Target: Nucleic-acid-binding protein, contains PIN domain protein, from Oscillatoriales.

Target sequence: MKRVLFDSDVVLDVLLERQPFFAASALALDAVGQGKVEGYIAGHSITNIFYLLRRHLGKEKSQEVLMNLMSKMVTAGVTDAVIRSAFSSGFKDFEDGVTYAAAAGVGVDYIVTRNIKDFRLGSIPAMLPEVFSNIILVSEGE

Starting binder, a 65-residue minibinder: MSEEERREIEREFREQVKGMSLEEIKQELGRYLGAYFVGGDEEAEDESRILLRIYLEVKAERARQ

The structures and outcomes below are computed, not measured: each effect comes from comparing how a structure prediction model scores the interface with and without the change.

## Round 1: L33I

The starting design is the best design so far. The swap is at L33, in the middle of the binder's helix 2, where the leucine packs against the target's A26, L27 and D30. Predicted affinity rises sharply, and I33 is carried forward. The isoleucine packs on the same three target residues, while the neighboring F37 loses a backbone hydrogen bond to the target's N68. The contacts don't explain the gain; a better fit of the branched side chain is only a possibility.

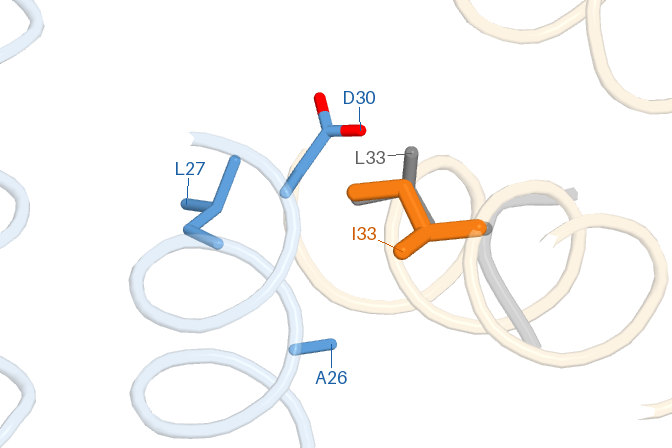
Close-up of L33I, with the old side chain in gray, the new one in orange and the target's A26, L27 and D30 in blue. Here and below, any dashes link polar atoms that lie close in one sampled model; only those that persist from model to model count as bonds in the text.

## Round 2: K26H

K26 sits near the start of helix 2, and its long side chain lies against the target's A23 and L27. The swap puts histidine there. It is predicted to weaken binding, so K26 stays. H26 does form a hydrogen bond to the backbone of the target's A23 and packs on A23 and A24, but it no longer reaches L27, and the binder's L29 loses its packing on L27 too. The shorter side chain probably gives up more nonpolar contact than the new hydrogen bond repays.

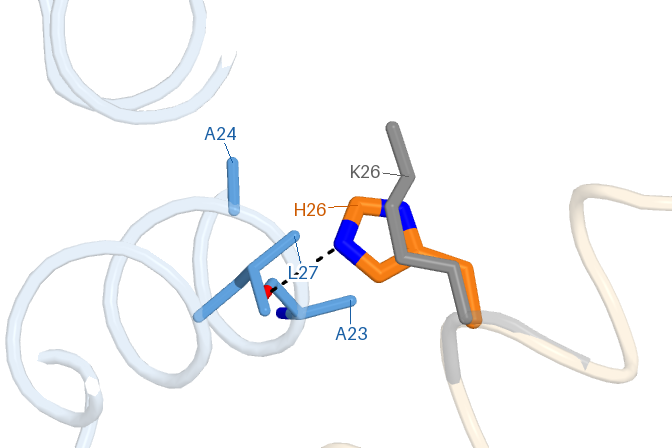
Close-up of K26H beside the target's A23, A24 and L27.

## Round 3: E23D

One turn earlier in helix 2, E23 has only a slight contact with the target's A23. The swap to aspartate keeps the negative charge on a shorter side chain. The prediction shows no real change, and the best design so far keeps E23. D23 has no lasting contact with the target, and a backbone hydrogen bond from the binder's V38 to the target's N68 disappears. A residue that touches so little likely has little to lose.

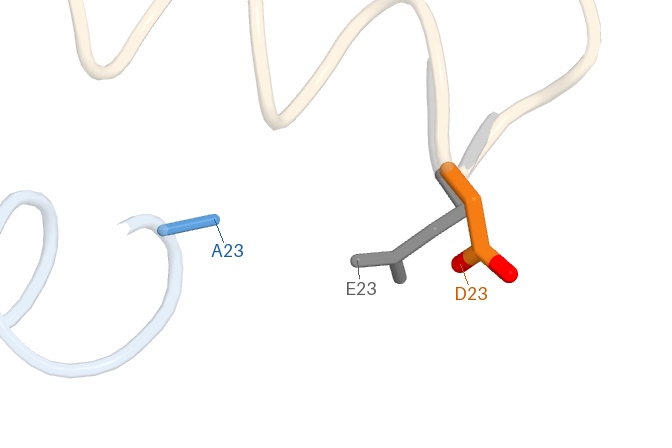
Close-up of E23D beside the target's A23.

## Round 4: L56Y

L56 is in helix 3, where it packs on the target's L137. The swap brings in a larger, aromatic side chain with a hydroxyl group. Predicted affinity holds level, and L56 stays. Y56 still packs on L137. Elsewhere, the binder's Y36 and F37 gain backbone hydrogen bonds to the target's N68, while K26, L29 and I33 lose their packing on L27. These gains and losses may roughly cancel.

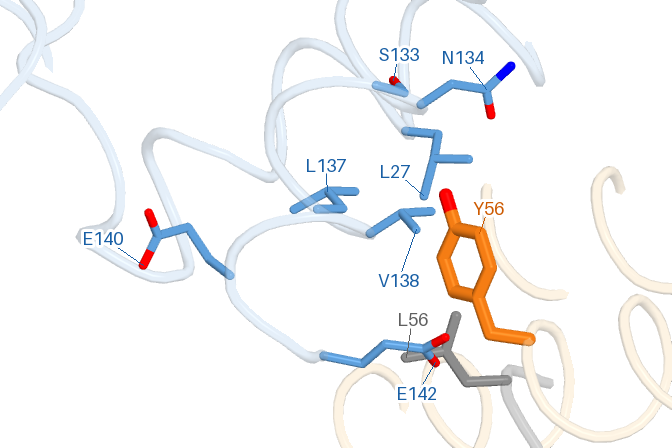
Close-up of L56Y among the target's L27, S133, N134, L137, V138, E140 and E142.

## Round 5: R31K and L52P

Two swaps come together. R31, in helix 2, packs on the target's F22; L52, in helix 3, lightly touches D30, Q34, L137 and E140. The pair comes out far behind in the prediction, and neither swap is kept. K31 has only a faint contact with F22, and P52 keeps slight contact with D30 and Q34 alone. Proline tends to disrupt helices, so L52P is a plausible culprit, but the round cannot separate the two.

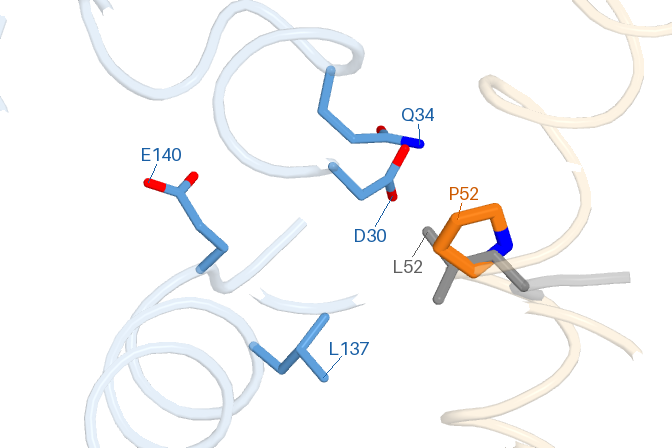
Close-up of L52P beside the target's D30, Q34, L137 and E140.

## Round 6: G30N and I33N

Both swaps are in helix 2 and both bring in asparagine. G30 sits close to the target's F22 and A26 with only light contact, while I33 packs on A26, L27 and D30. Predicted affinity collapses, and both original residues stay. The model no longer places the binder on the target with any confidence, so there are no new contacts to read. Polar asparagine is probably a poor replacement for isoleucine against A26 and L27, though the share of each swap is unknown.

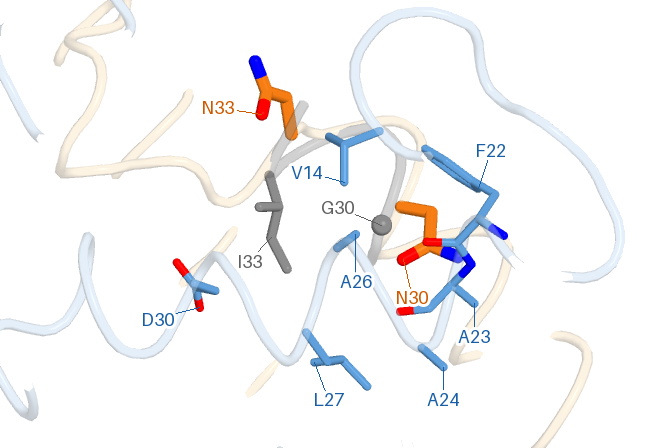
Close-up of G30N and I33N, laid onto the earlier design's pose, near the target's V14, F22, A23, A24, A26, L27 and D30.

## Round 7: F37E

F37, toward the end of helix 2, is among the most buried side chains in the interface. It packs on the target's L29, V32, G33, L69, K72 and M73, and its backbone hydrogen-bonds to K72. The swap replaces the aromatic ring with a negative charge. It is predicted to weaken binding severely, and F37 stays. The binder again has no reliable placement on the target. The likely reason is that a charged side chain is costly among so many nonpolar neighbors, even with K72 close by.

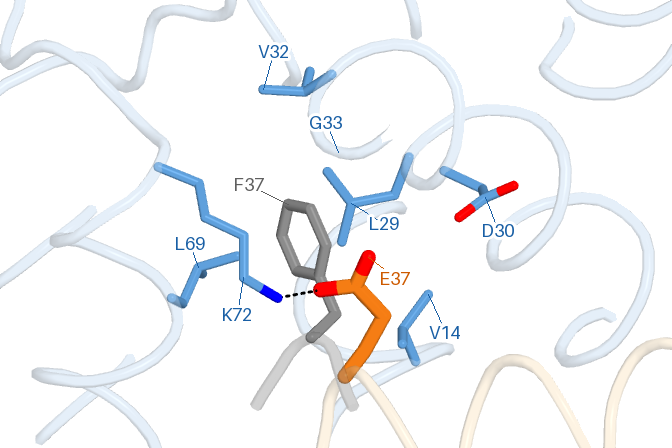
Close-up of F37E among the target's V14, L29, D30, V32, G33, L69 and K72.

## Round 8: G30D

This swap returns to G30 in helix 2, which lies lightly against the target's F22 and A26, and tests aspartate there alone. The variant falls far behind in the prediction, and the glycine stays. No trustworthy pose emerges, so the contacts of D30 on the binder cannot be described. A charged group facing F22 and A26 probably has nothing there to pay for its loss of water.

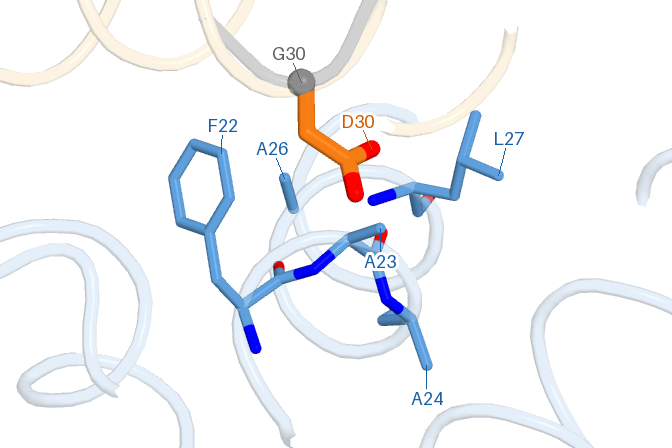
Close-up of G30D, laid onto the earlier design's pose, near the target's F22, A23, A24, A26 and L27.

## Round 9: F37R and K59H

F37 is swapped again, this time for arginine, with its broad packing on L29, V32, G33, L69, K72 and M73 at stake. Alongside it, K59 in helix 3, which only grazes the target's N134, becomes histidine. Binding is predicted to weaken drastically, and neither swap is carried forward. The model finds no dependable pose. A positive charge in a nonpolar site that also holds K72 is the likelier problem, but K59H is not tested separately.

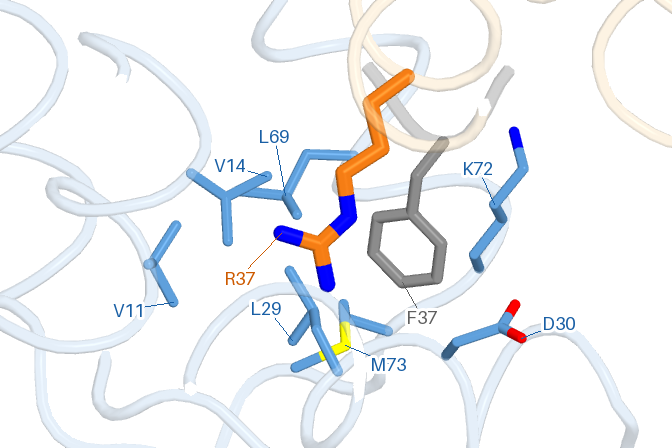
Close-up of F37R, laid onto the earlier design's pose, near the target's V11, V14, L29, D30, L69, K72 and M73.

## Round 10: Q27Y and R49E

Q27, in helix 2, hydrogen-bonds to the target's Q19 and packs on A23. R49, in helix 3, forms a salt bridge with D30 and packs on Q34. The swaps put tyrosine at 27 and glutamate at 49. The pair is predicted to weaken binding, and both original residues stay. Y27 packs on F22 instead, while E49 has only a slight contact with Q34. Reversing the charge opposite D30 probably hurts, although Q27Y may contribute.

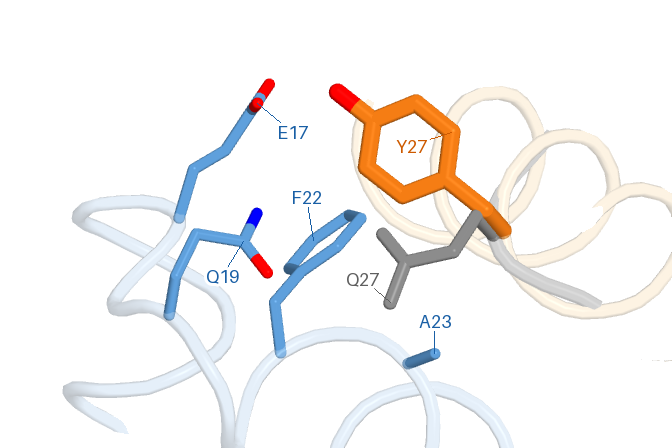
Close-up of Q27Y beside the target's E17, Q19, F22 and A23.

## Round 11: R49Q and L56E

R49 is swapped again, now for neutral glutamine, so its salt bridge with the target's D30 and packing on Q34 are at stake. L56, packed on L137, becomes glutamate. The variant comes out behind in the prediction, and the best design so far is unchanged. Q49 holds no lasting contact, E56 only brushes L137, and Y36 gains a hydrogen bond to D30. Losing the salt bridge is a likely cost, but so is a charge against L137.

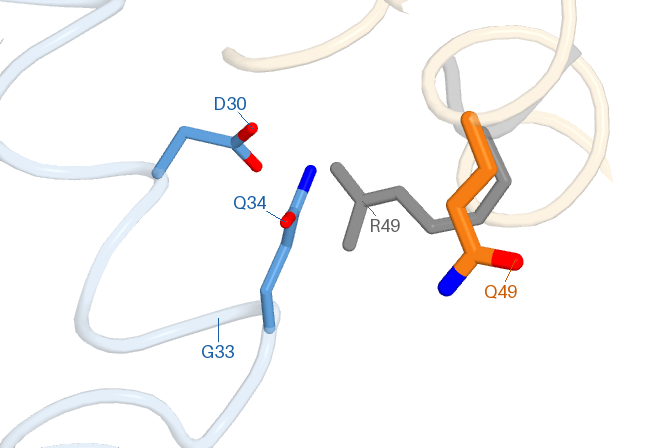
Close-up of R49Q beside the target's D30, G33 and Q34.

## Round 12: G30A and G34F

Two glycines in helix 2 gain side chains. G30 lies lightly against the target's F22 and A26, and G34 lightly against V14. Predicted affinity rises, and both swaps are carried forward. A30 packs on F22 and A23, and F34 packs on V14, E17 and F22, while the binder's R31 loses its packing on F22. The added nonpolar contact probably helps, but the two swaps arrive together and cannot be credited separately.

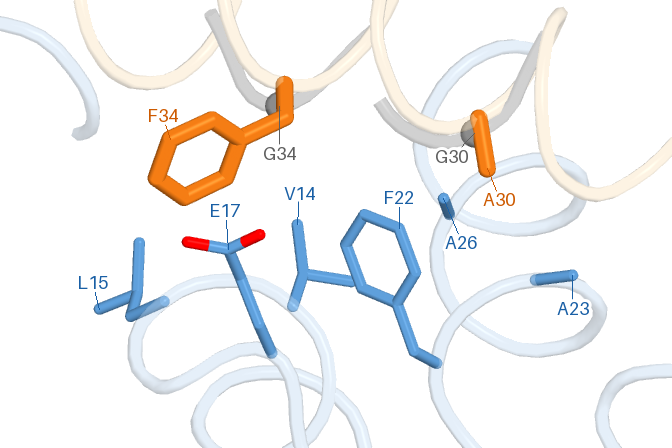
Close-up of G30A and G34F among the target's V14, L15, E17, F22, A23 and A26.

## Round 13: F34V

The new F34 packs on the target's V14, E17 and F22. The swap trims it to valine, still nonpolar but much smaller. The prediction barely distinguishes the two, and F34 stays. V34 keeps only the packing on F22, while Y36 gains a hydrogen bond to D30 and packs on it. That gain may offset the lost contact.

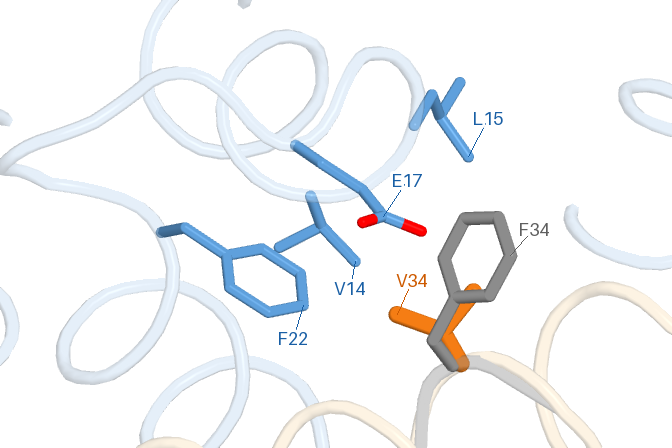
Close-up of F34V beside the target's V14, L15, E17 and F22.

## Round 14: F37M

At F37, the ring packs on the target's L29, G33, L69 and K72 in the best design so far. The swap brings in methionine, which is unbranched and flexible but still nonpolar. It comes out ahead in the prediction, and M37 is carried forward. Methionine keeps the packing on L29, G33 and K72 and gives up L69, while Y36 gains a hydrogen bond to D30. That bond may account for some of the gain.

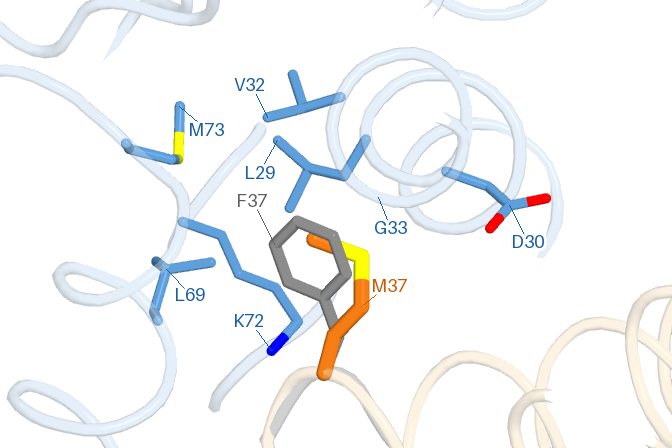
Close-up of F37M among the target's L29, D30, V32, G33, L69, K72 and M73.

## Round 15: F34K

F34 now packs on the target's V14, L15, E17 and F22. The swap replaces the ring with a long, positively charged chain. Predicted affinity stays about where it was, and F34 remains. K34 packs on the same four residues, adds a salt bridge with E17 and hydrogen-bonds to the backbone of L15. K59 loses its hydrogen bond to N134. Lysine's charge suits E17, which may make up for the lost ring.

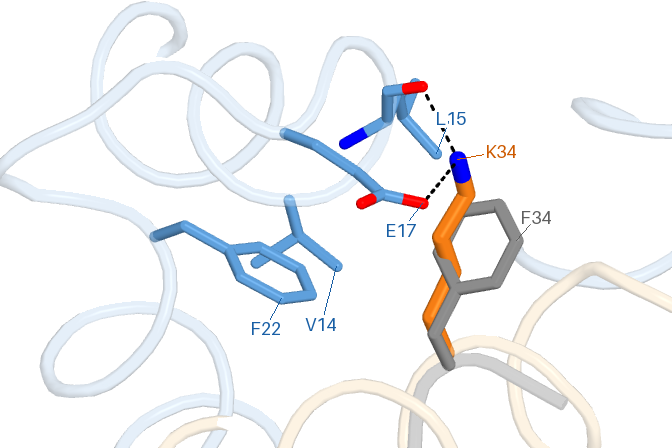
Close-up of F34K beside the target's V14, L15, E17 and F22.

## Round 16: Y36K

Y36, near the end of helix 2, hydrogen-bonds to the target's D30 and packs on D30, G33 and K72. The swap puts lysine there. It is predicted to weaken binding, and Y36 stays. K36 forms a salt bridge with D30, but R49 loses its own, and M37 no longer packs on K72. The new charge seems to replace an existing interaction rather than add one, at the cost of the tyrosine's packing.

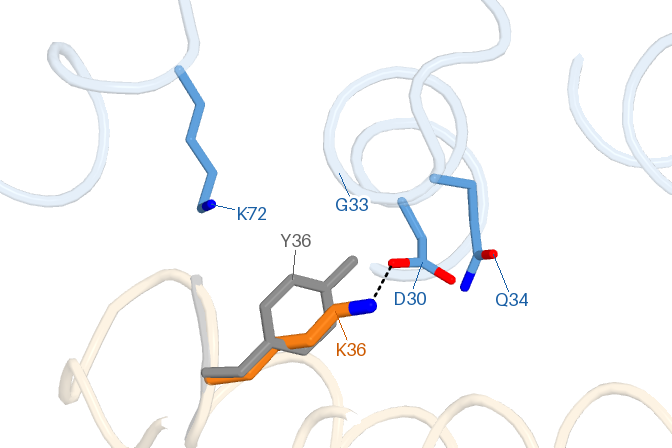
Close-up of Y36K beside the target's D30, G33, Q34 and K72.

## The design that stands

The overall best is the design from round 14, carrying L33I, G30A, G34F and F37M. Its binding is predicted to be far stronger than that of the starting design.

Final binder: MSEEERREIEREFREQVKGMSLEEIKQELARYIFAYMVGGDEEAEDESRILLRIYLEVKAERARQ

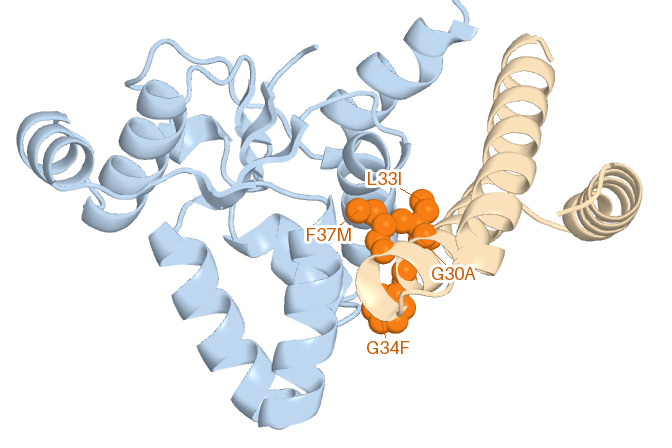
The whole final complex, with the target in pale blue, the binder in pale orange and the side chains that differ from the start as orange spheres.

## What this target wants from a binder

The predictions favor a mostly nonpolar helix 2 laid against the target, with a few well-placed polar and charged groups around it. Position 33 favors isoleucine over leucine against A26, L27 and D30. Position 37 needs a large nonpolar side chain: methionine does better than phenylalanine, while glutamate alone, and arginine alongside another swap, are predicted to fail badly.

Position 30 has room for alanine, at least together with a side chain at 34, but aspartate is strongly disfavored there. Position 34 is more forgiving: phenylalanine, valine and lysine score about alike, so contact near F22 seems to matter more than any one chemistry.

D30 on the target is the main charged anchor. The predictions favor meeting it with R49 and Y36 together; both swaps at 49 lose the salt bridge and score worse, though each comes with a second change. K26 is better than histidine, apparently for its reach to L27. Position 56 accepts leucine or tyrosine against L137, and position 23 matters little when the charge is kept.

What to avoid, then, is charge at 30 or 37 and the loss of positive charge at 49. Proline at 52 and asparagine at 33 also look risky, but each was tried only in a pair, so those warnings are weaker.